The target was a metallopeptidase from Bacillales.

Target sequence: MDREEVFSFLNNMYKNILIDMNVDEISNYFIDDYVQVTDGVKSDLEEFKKHLFTLKNIVKTISISPFYDLLFDEKSNVATLRYIVHVEKRNGECGDVEVIALFELNNSKIVRCNELTTPLDSGSGLEDIGRVSS

Starting binder: GFYFLMFRLPPEEATPEDYARADRMLRDIKASPRPSLDAYREALALYEYFGMRGTPEYRYVQRSYDEARQ

Predicted complex (target, then binder):
Amino acid sequence: MDREEVFSFLNNMYKNILIDMNVDEISNYFIDDYVQVTDGVKSDLEEFKKHLFTLKNIVKTISISPFYDLLFDEKSNVATLRYIVHVEKRNGECGDVEVIALFELNNSKIVRCNELTTPLDSGSGLEDIGRVSS
Amino acid sequence: GFYFLMFRLPPEEATPEDYARADRMLRDIKASPRPSLDAYREALALYEYFGMRGTPEYRYVQRSYDEARQ
């Protein structure tokens, strides 16, 4: 795949897998021996599927920002991207998380993902005032 | 990731609606002659998230899942 095909593929993957939570379509995007590392925690495809079912059970909606810092290296078949995830849980709790992810591709499927995440605090101005003092 | 986010959140108590969802999943599994592996995974994920690993219902679903995937 070239650069534009990879970015289209990753956009489609996030739409179908994360946003729409279509677990049946995982094999269209990920190899069977897929490995994910998120914040240093390794998971295989089975654990990844179970994780998506947890989200499906407790999350009302997930949305993502447009991707930024979007790069693809054709020699290594590695894509990088950054985005913000907005999660609204069924219990009304909401949160934003910034993600930086690296995807290794082969034969038009995802082989590995390594990602780092950081929670975002939309009301952090008030917390900043008290944080150092307390 | 959303994987790390879920483990950083404090445990939440299941509501009556959450218990009803778990009961519905269990009934659908028992009513199916051959539930899909994903049906088992979804039920297990709900039980585990709400801390229900010690229930007879969870143990039933776990055993049934292990048998189905062999």
């Amino acid at each position: 795949m070239d650069r534009e095909e990879v970015f289209s593929f990753l956009n489609n993957m996030y739409k179908n897998i994360l946003i729409d939570m279509n677990v049946d379509e995982i094999s269209n995007y990920f190899i069977d021996d897929y490995v994910q590392v998120t914040d240093g925690v390794k998971s295989d495809l089975e654990e990844f599927k179970k994780h998506l079912f947890t989200l499906k059970n407790i999350v009302k909606t997930i949305s993502i920002s447009p991707f930024y810092d979007l790069l693809f290296d054709e020699k290594s078949n590695v894509a990088t991207l950054r985005y913000i995830v907005h999660v609204e849980k069924r219990n009304g709790e909401c949160g934003d998380v910034e993600v930086i992810a690296l995807f290794e591709l082969n034969n038009s499927k995802i082989v590995r993902c390594n990602e780092l995440t950081t929670p975002l605090d939309s009301g952090s101005g008030l917390e900043d005032i008290g944080r150092v003092s307390s | 990731g959303f994987y790390f986010l879920m483990f950083r959140l404090p445990p939440e108590e299941a509501t009556p609606e959450d218990y009803a969802r778990a009961d519905r999943m269990l009934r659908d599994i028992k009513a199916s002659p051959r539930p899909s592996l994903d049906a088992y995974r979804e039920a297990l994920a709900l039980y585990e998230y709400f801390g229900m690993r010690g229930t007879p219902e969870y143990r039933y679903v776990q055993r049934s899942y292990d048998e189905a995937r062999q």

All structures were computed rather than measured, as was each judgment that an edit strengthened, weakened or preserved binding.

The first candidate, Y3T+D38M, sharply decreased predicted affinity relative to the starting design, which served as the reference. Binder Y3, in the N-terminal loop, had rested against target V41 and H51, with a backbone hydrogen bond to H51, while D38 in binder helix 2 lay against target F53. The candidate could not be placed reliably, so the loss of aromatic packing was only a possible cause.

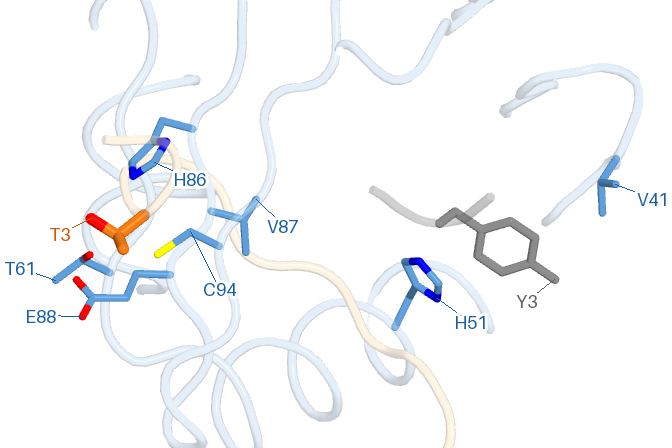
Y3T near target V41, H51 and V87, with the old side chain gray, the new one orange and target residues blue. Here and below, any dashes link polar atoms that lie close in one sampled model; the text counts only contacts that most of the models share.

L46H+E48D also brought a large decrease in predicted affinity. On binder helix 2, L46 had contacted target N57, and E48 had formed a salt bridge with target K50. Aspartate keeps the charge but is one methylene shorter and may have fallen short of the lysine, although there was no dependable model to check.

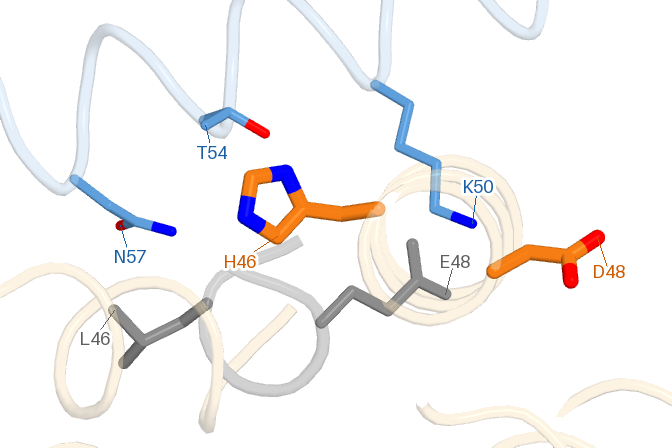
L46H+E48D beside target K50, T54 and N57.

With D38W+R41K, predicted affinity fell steeply. Binder R41, in helix 2, had lain across target E46, K49 and F53, forming a salt bridge with E46. Keeping its positive charge while putting a bulky indole one turn away left the binding mode unresolved.

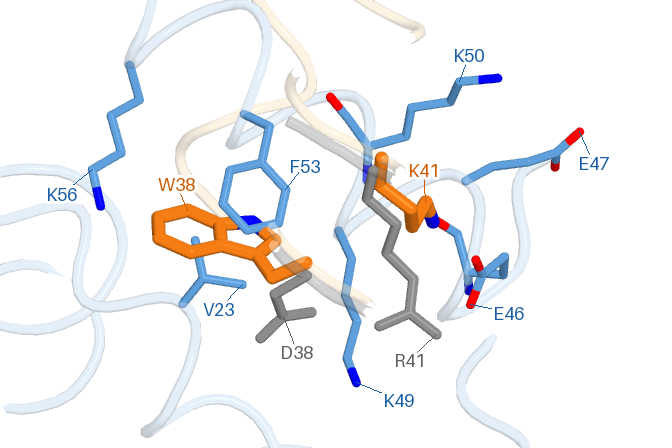
D38W+R41K among target V23, E46, K49 and F53.

M25S+Y65D decreased predicted affinity greatly and gave no trustworthy complex. Binder M25 in helix 1 had only grazed target N57, whereas binder Y65 in helix 3 had hydrogen-bonded to target E46. An aspartate would lack the tyrosine's reach and might repel that glutamate.

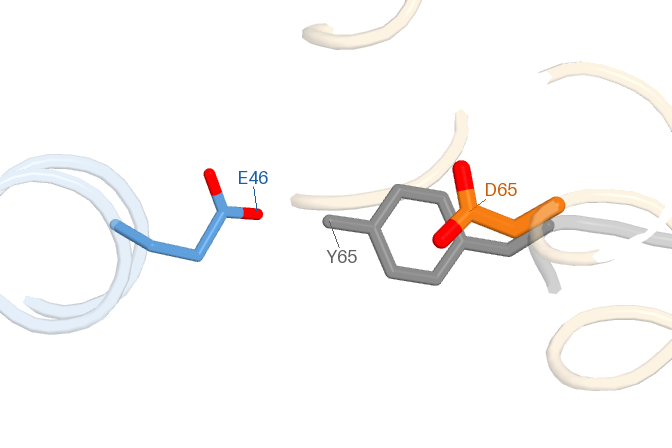
Y65D opposite target E46.

For D38T+E48R, the predicted decrease in affinity was again large. The edits removed the binder's acid near target D24, but also reversed the charge that had paired with target K50. Repulsion between arginine and lysine was a plausible cost, though the new contacts could not be established.

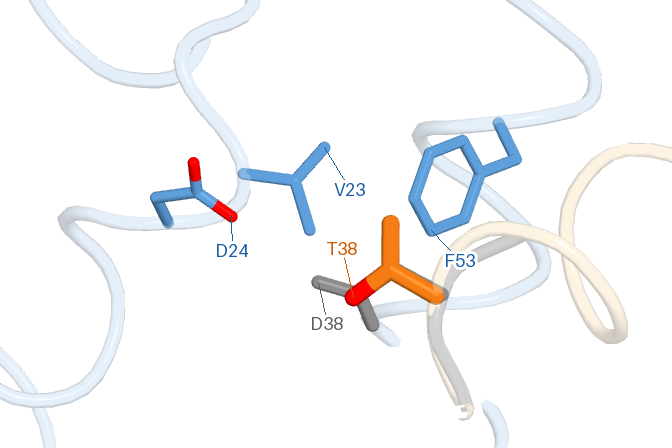
D38T with target V23, D24 and F53.

G1S+Y49Q lowered predicted affinity markedly. Binder G1 had merely brushed target E115, but binder Y49 in helix 2 had leaned on target T54 and I58 and hydrogen-bonded to K89. Glutamine offers hydrogen bonds without the ring's broad surface, which may be why no clear placement emerged.

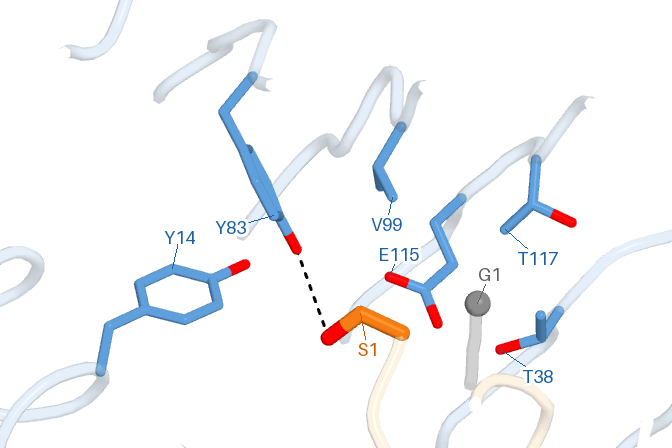
G1S near target Y14, E115 and T117.

G1D+M6F left predicted affinity essentially unchanged, and the reference was retained. In the binder's loop, M6 had touched target H51, whereas the phenylalanine settled against target M13, Y14, L18, Q36, F48 and E115. Binder D1 found no lasting partner. The pose shifted, giving binder F7 a backbone hydrogen bond to target H51, while binder F2 lost its own bond to H51 and its packing against target L18 and F48. One phenylalanine seemed to have replaced another on the same patch, with gains and losses roughly cancelling.

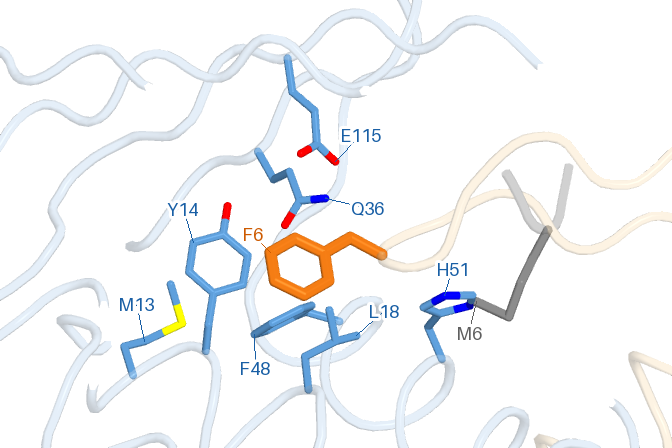
M6F among target M13, Y14, L18, F48 and H51.

Predicted affinity decreased with F2S+L44I. Binder F2 had nestled against target L18, F48 and L52, and the serine instead hydrogen-bonded to target S134 in a shifted pose. On binder helix 2, L44 had skimmed target K50, and isoleucine made no consistent contact. Binder Y3 and M6 also lost packing, so a loosened loop was the likelier explanation, though neither edit was tested alone.

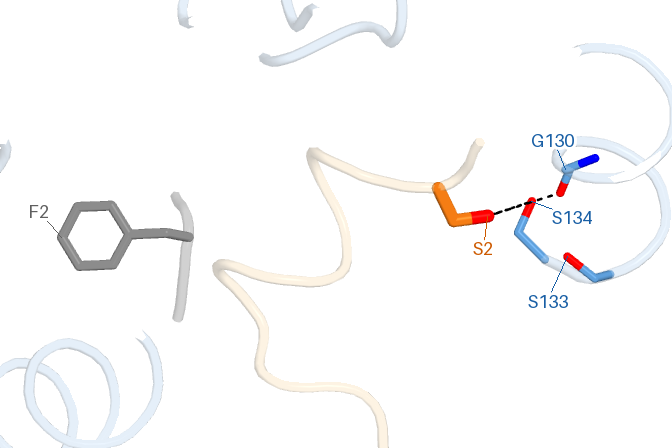
F2S near target G130, S133 and S134.

The pair R41Y+Y49L caused a steep decrease in predicted affinity. It removed the binder groups that had bonded to target E46 and K89. With the resulting geometry uncertain, loss of those bonds could not be distinguished from a poor fit of the new side chains.

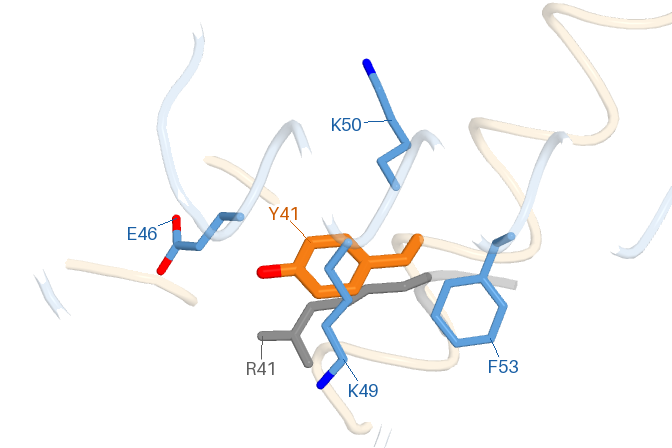
R41Y beside target E46, K49, K50 and F53.

F4Y+E48N took predicted affinity far below that of the reference and yielded no reliable arrangement. Binder F4, in the loop, had made only glancing contact with target T38 and T117. A neutral asparagine at binder position 48 could not keep the salt bridge to target K50, a likely cost, although the tyrosine's added hydroxyl might also have contributed.

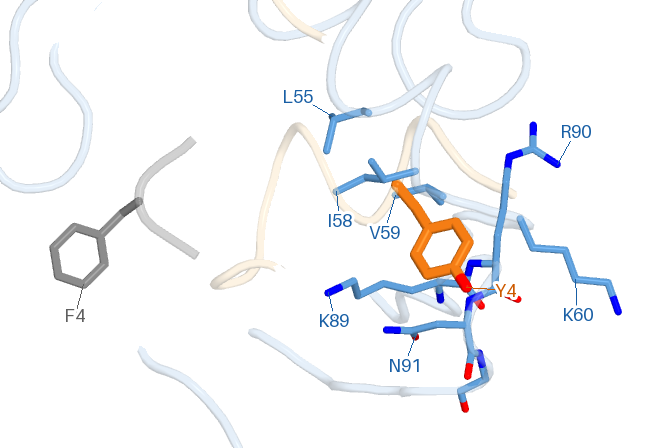
F4Y with target L55, I58, V59 and K89.

A large decrease in predicted affinity followed F2I+Y49S. The binder gave up two aromatic rings, one from target L18, F48 and L52 and the other from target T54 and I58. Isoleucine remains hydrophobic, but serine could cover little of what tyrosine had. Where either new side chain sat remained unclear.

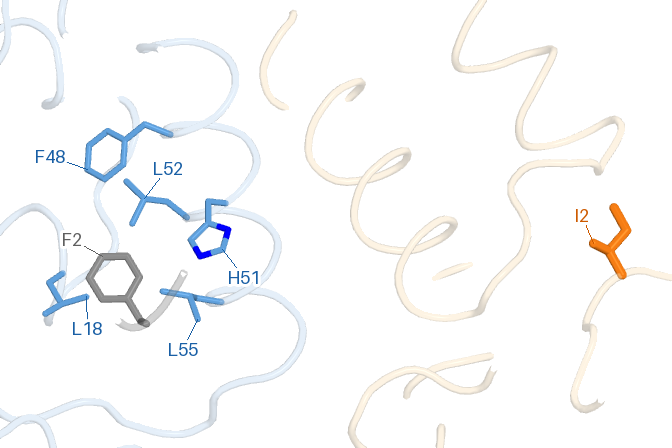
F2I near target L18, F48, H51 and L52.

F2L+F4Y decreased predicted affinity, though less severely. Leucine kept a nonpolar group at the binder position that had faced target L18, F48 and L52, and tyrosine kept a ring at position 4. These conservative substitutions, with helix 2 untouched, may have limited the damage, but the model was too uncertain to explain the result.

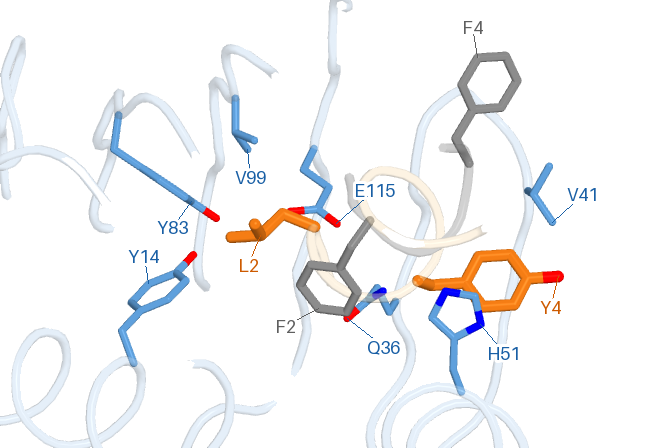
F2L+F4Y with target Y14, Q36, V41, H51 and Y83.

D38N+R41L produced a large increase in predicted affinity, and this candidate became the reference. Binder D38 had sat close to the like charge of target D24. Asparagine, similar in size but neutral, hydrogen-bonded to target D24 and K49 while staying against F53. Binder R41 had paired with target E46 at the price of approaching the positive K49. Leucine surrendered that salt bridge and lay against target E46, K49, K50 and F53, where the aliphatic stems of the charged residues and the phenyl ring can offer a nonpolar surface.

Elsewhere, binder Y65 gained packing against target E46, while the hydrogen bonds from binder F2 to target H51 and from binder Y49 to target K89 disappeared. Relief of two repulsions by suitably sized side chains probably outweighed the losses, but the credit belonged to the pair.

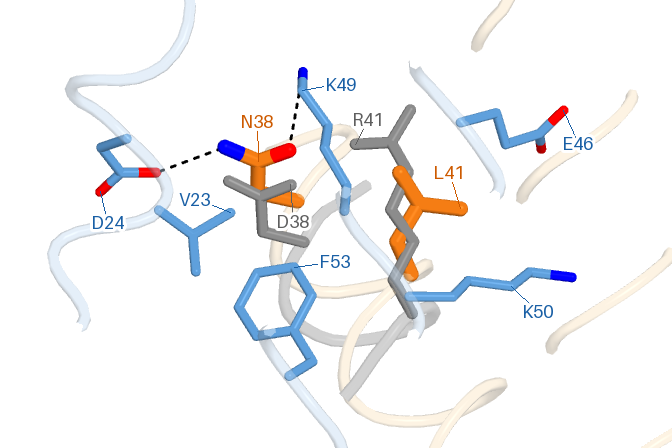
D38N+R41L among target D24, E46, K49, K50 and F53.

Against this new reference, L5F+E48G decreased predicted affinity sharply. Binder L5, in the loop, had fitted against target L55 and V85, where a larger ring might have been crowded. Glycine removed the binder's salt bridge to target K50 and could also have destabilized helix 2. No convincing complex was available to separate these effects.

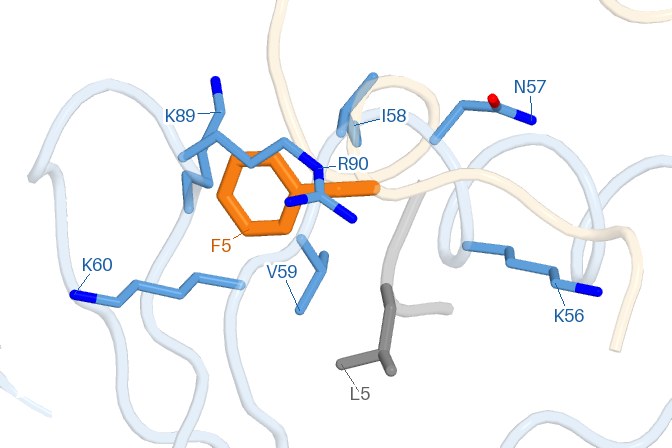
L5F near target N57, I58, V59 and K89.

With F2Y+L44D, predicted affinity dropped a long way. In the reference, binder F2 was surrounded by target M13, Y14, I17, L18, F48 and L52. The tyrosine held no stable contact, perhaps because its hydroxyl suited that greasy patch poorly. Binder D44 turned a marginal contact with target K50 into a salt bridge, but the pose moved, bringing binder R53 near the same lysine and costing binder Y3 and F4 some packing. The new ion pair apparently could not compensate.

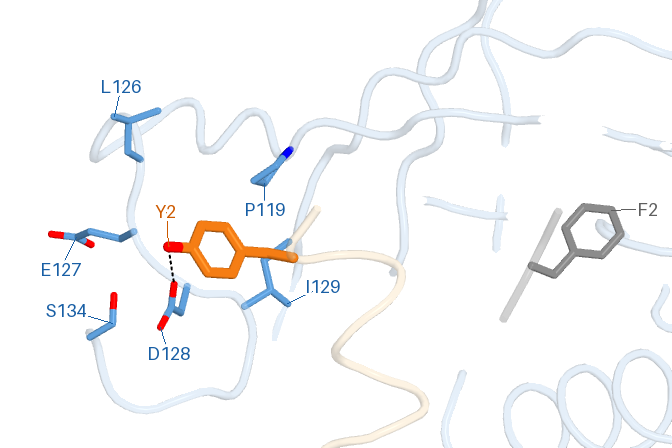
F2Y with target P119, L126, D128 and I129.

F2G+A22L increased predicted affinity, and both edits were carried into the reference. Glycine gave up the phenylalanine's hydrophobic contacts and only brushed target V41, while position 22 in binder helix 1 had no persistent target contact as either alanine or leucine. The binder repositioned, however. Its F4 and L5 lost some packing, and its F7 gained contacts with target L55 and V87 and a backbone hydrogen bond to H51. Binder M6 now lay against target M13, Y14 and L18, on the vacated patch. A flexible glycine may have let the loop settle differently, and leucine may have steadied the binder's own fold, but neither effect was isolated.

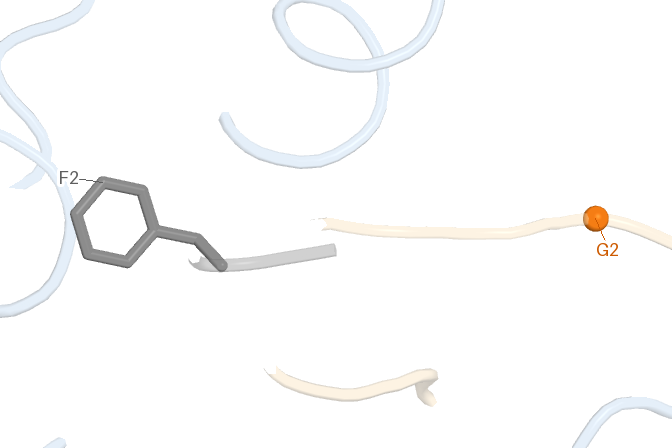
F2G, with no target residue near enough to be drawn.

G2V+Y3S made no appreciable difference to predicted affinity and was not kept. Unlike glycine, binder V2 reached target L18 and H51, with a backbone hydrogen bond to the latter. Binder S3 exchanged the tyrosine's packing against target V41 for a hydrogen bond to target Q36, along with packing and a backbone bond at H51. The new contacts may simply have offset the missing ring.

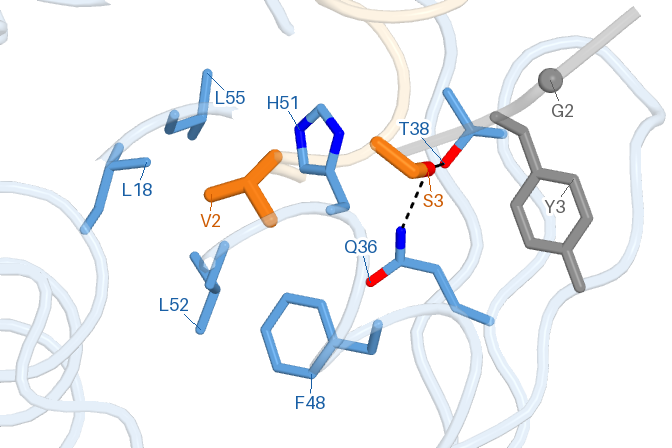
G2V+Y3S near target L18, Q36, F48 and H51.

The best design overall therefore carried F2G+A22L+D38N+R41L, with a confidently modelled interface and a predicted affinity far above that of the start.

Final binder: GGYFLMFRLPPEEATPEDYARLDRMLRDIKASPRPSLNAYLEALALYEYFGMRGTPEYRYVQRSYDEARQ

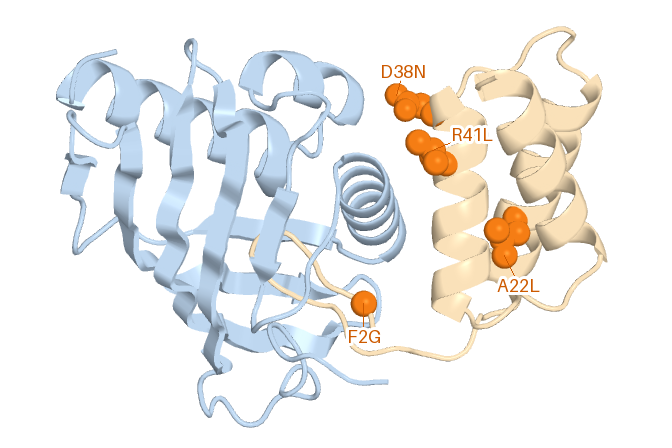
The whole final complex, with the target pale blue, the binder pale orange and the side chains that differ from the start as orange spheres.

Taken together, the predictions favored a binder that engaged this target through both its N-terminal loop and helix 2. The loop called for hydrophobic side chains: binder M6 against target M13, Y14 and L18, binder F7 among target L18, L55, I62, V85, V87 and I129, and binder L9 against target L55, I58, V59 and I129. Binder R8 and E12 added polar links to target S133 and K89, respectively. Position 2 did not need a ring once other loop residues covered its patch. Glycine and valine served in that setting, although candidates with serine, isoleucine, leucine or tyrosine there, each with a second edit, had lower predicted affinity.

On helix 2, the preferred combination was a neutral amide at 38 facing target D24, a leucine at 41 against target F53 and its charged neighbors, a glutamate at 48 reaching target K50, and a tyrosine at 49 over target T54 and I58. Binder E42 and L46 met target N57, while binder Y65 and R69 in helix 3 held target E46. Because edits always came in pairs, individual preferences remained inferences. The predictions nonetheless argued against placing like charges beside target D24, E46, K49 or K50, against aromatic bulk at binder positions 38 and 41, and most consistently against replacing binder E48 or Y49.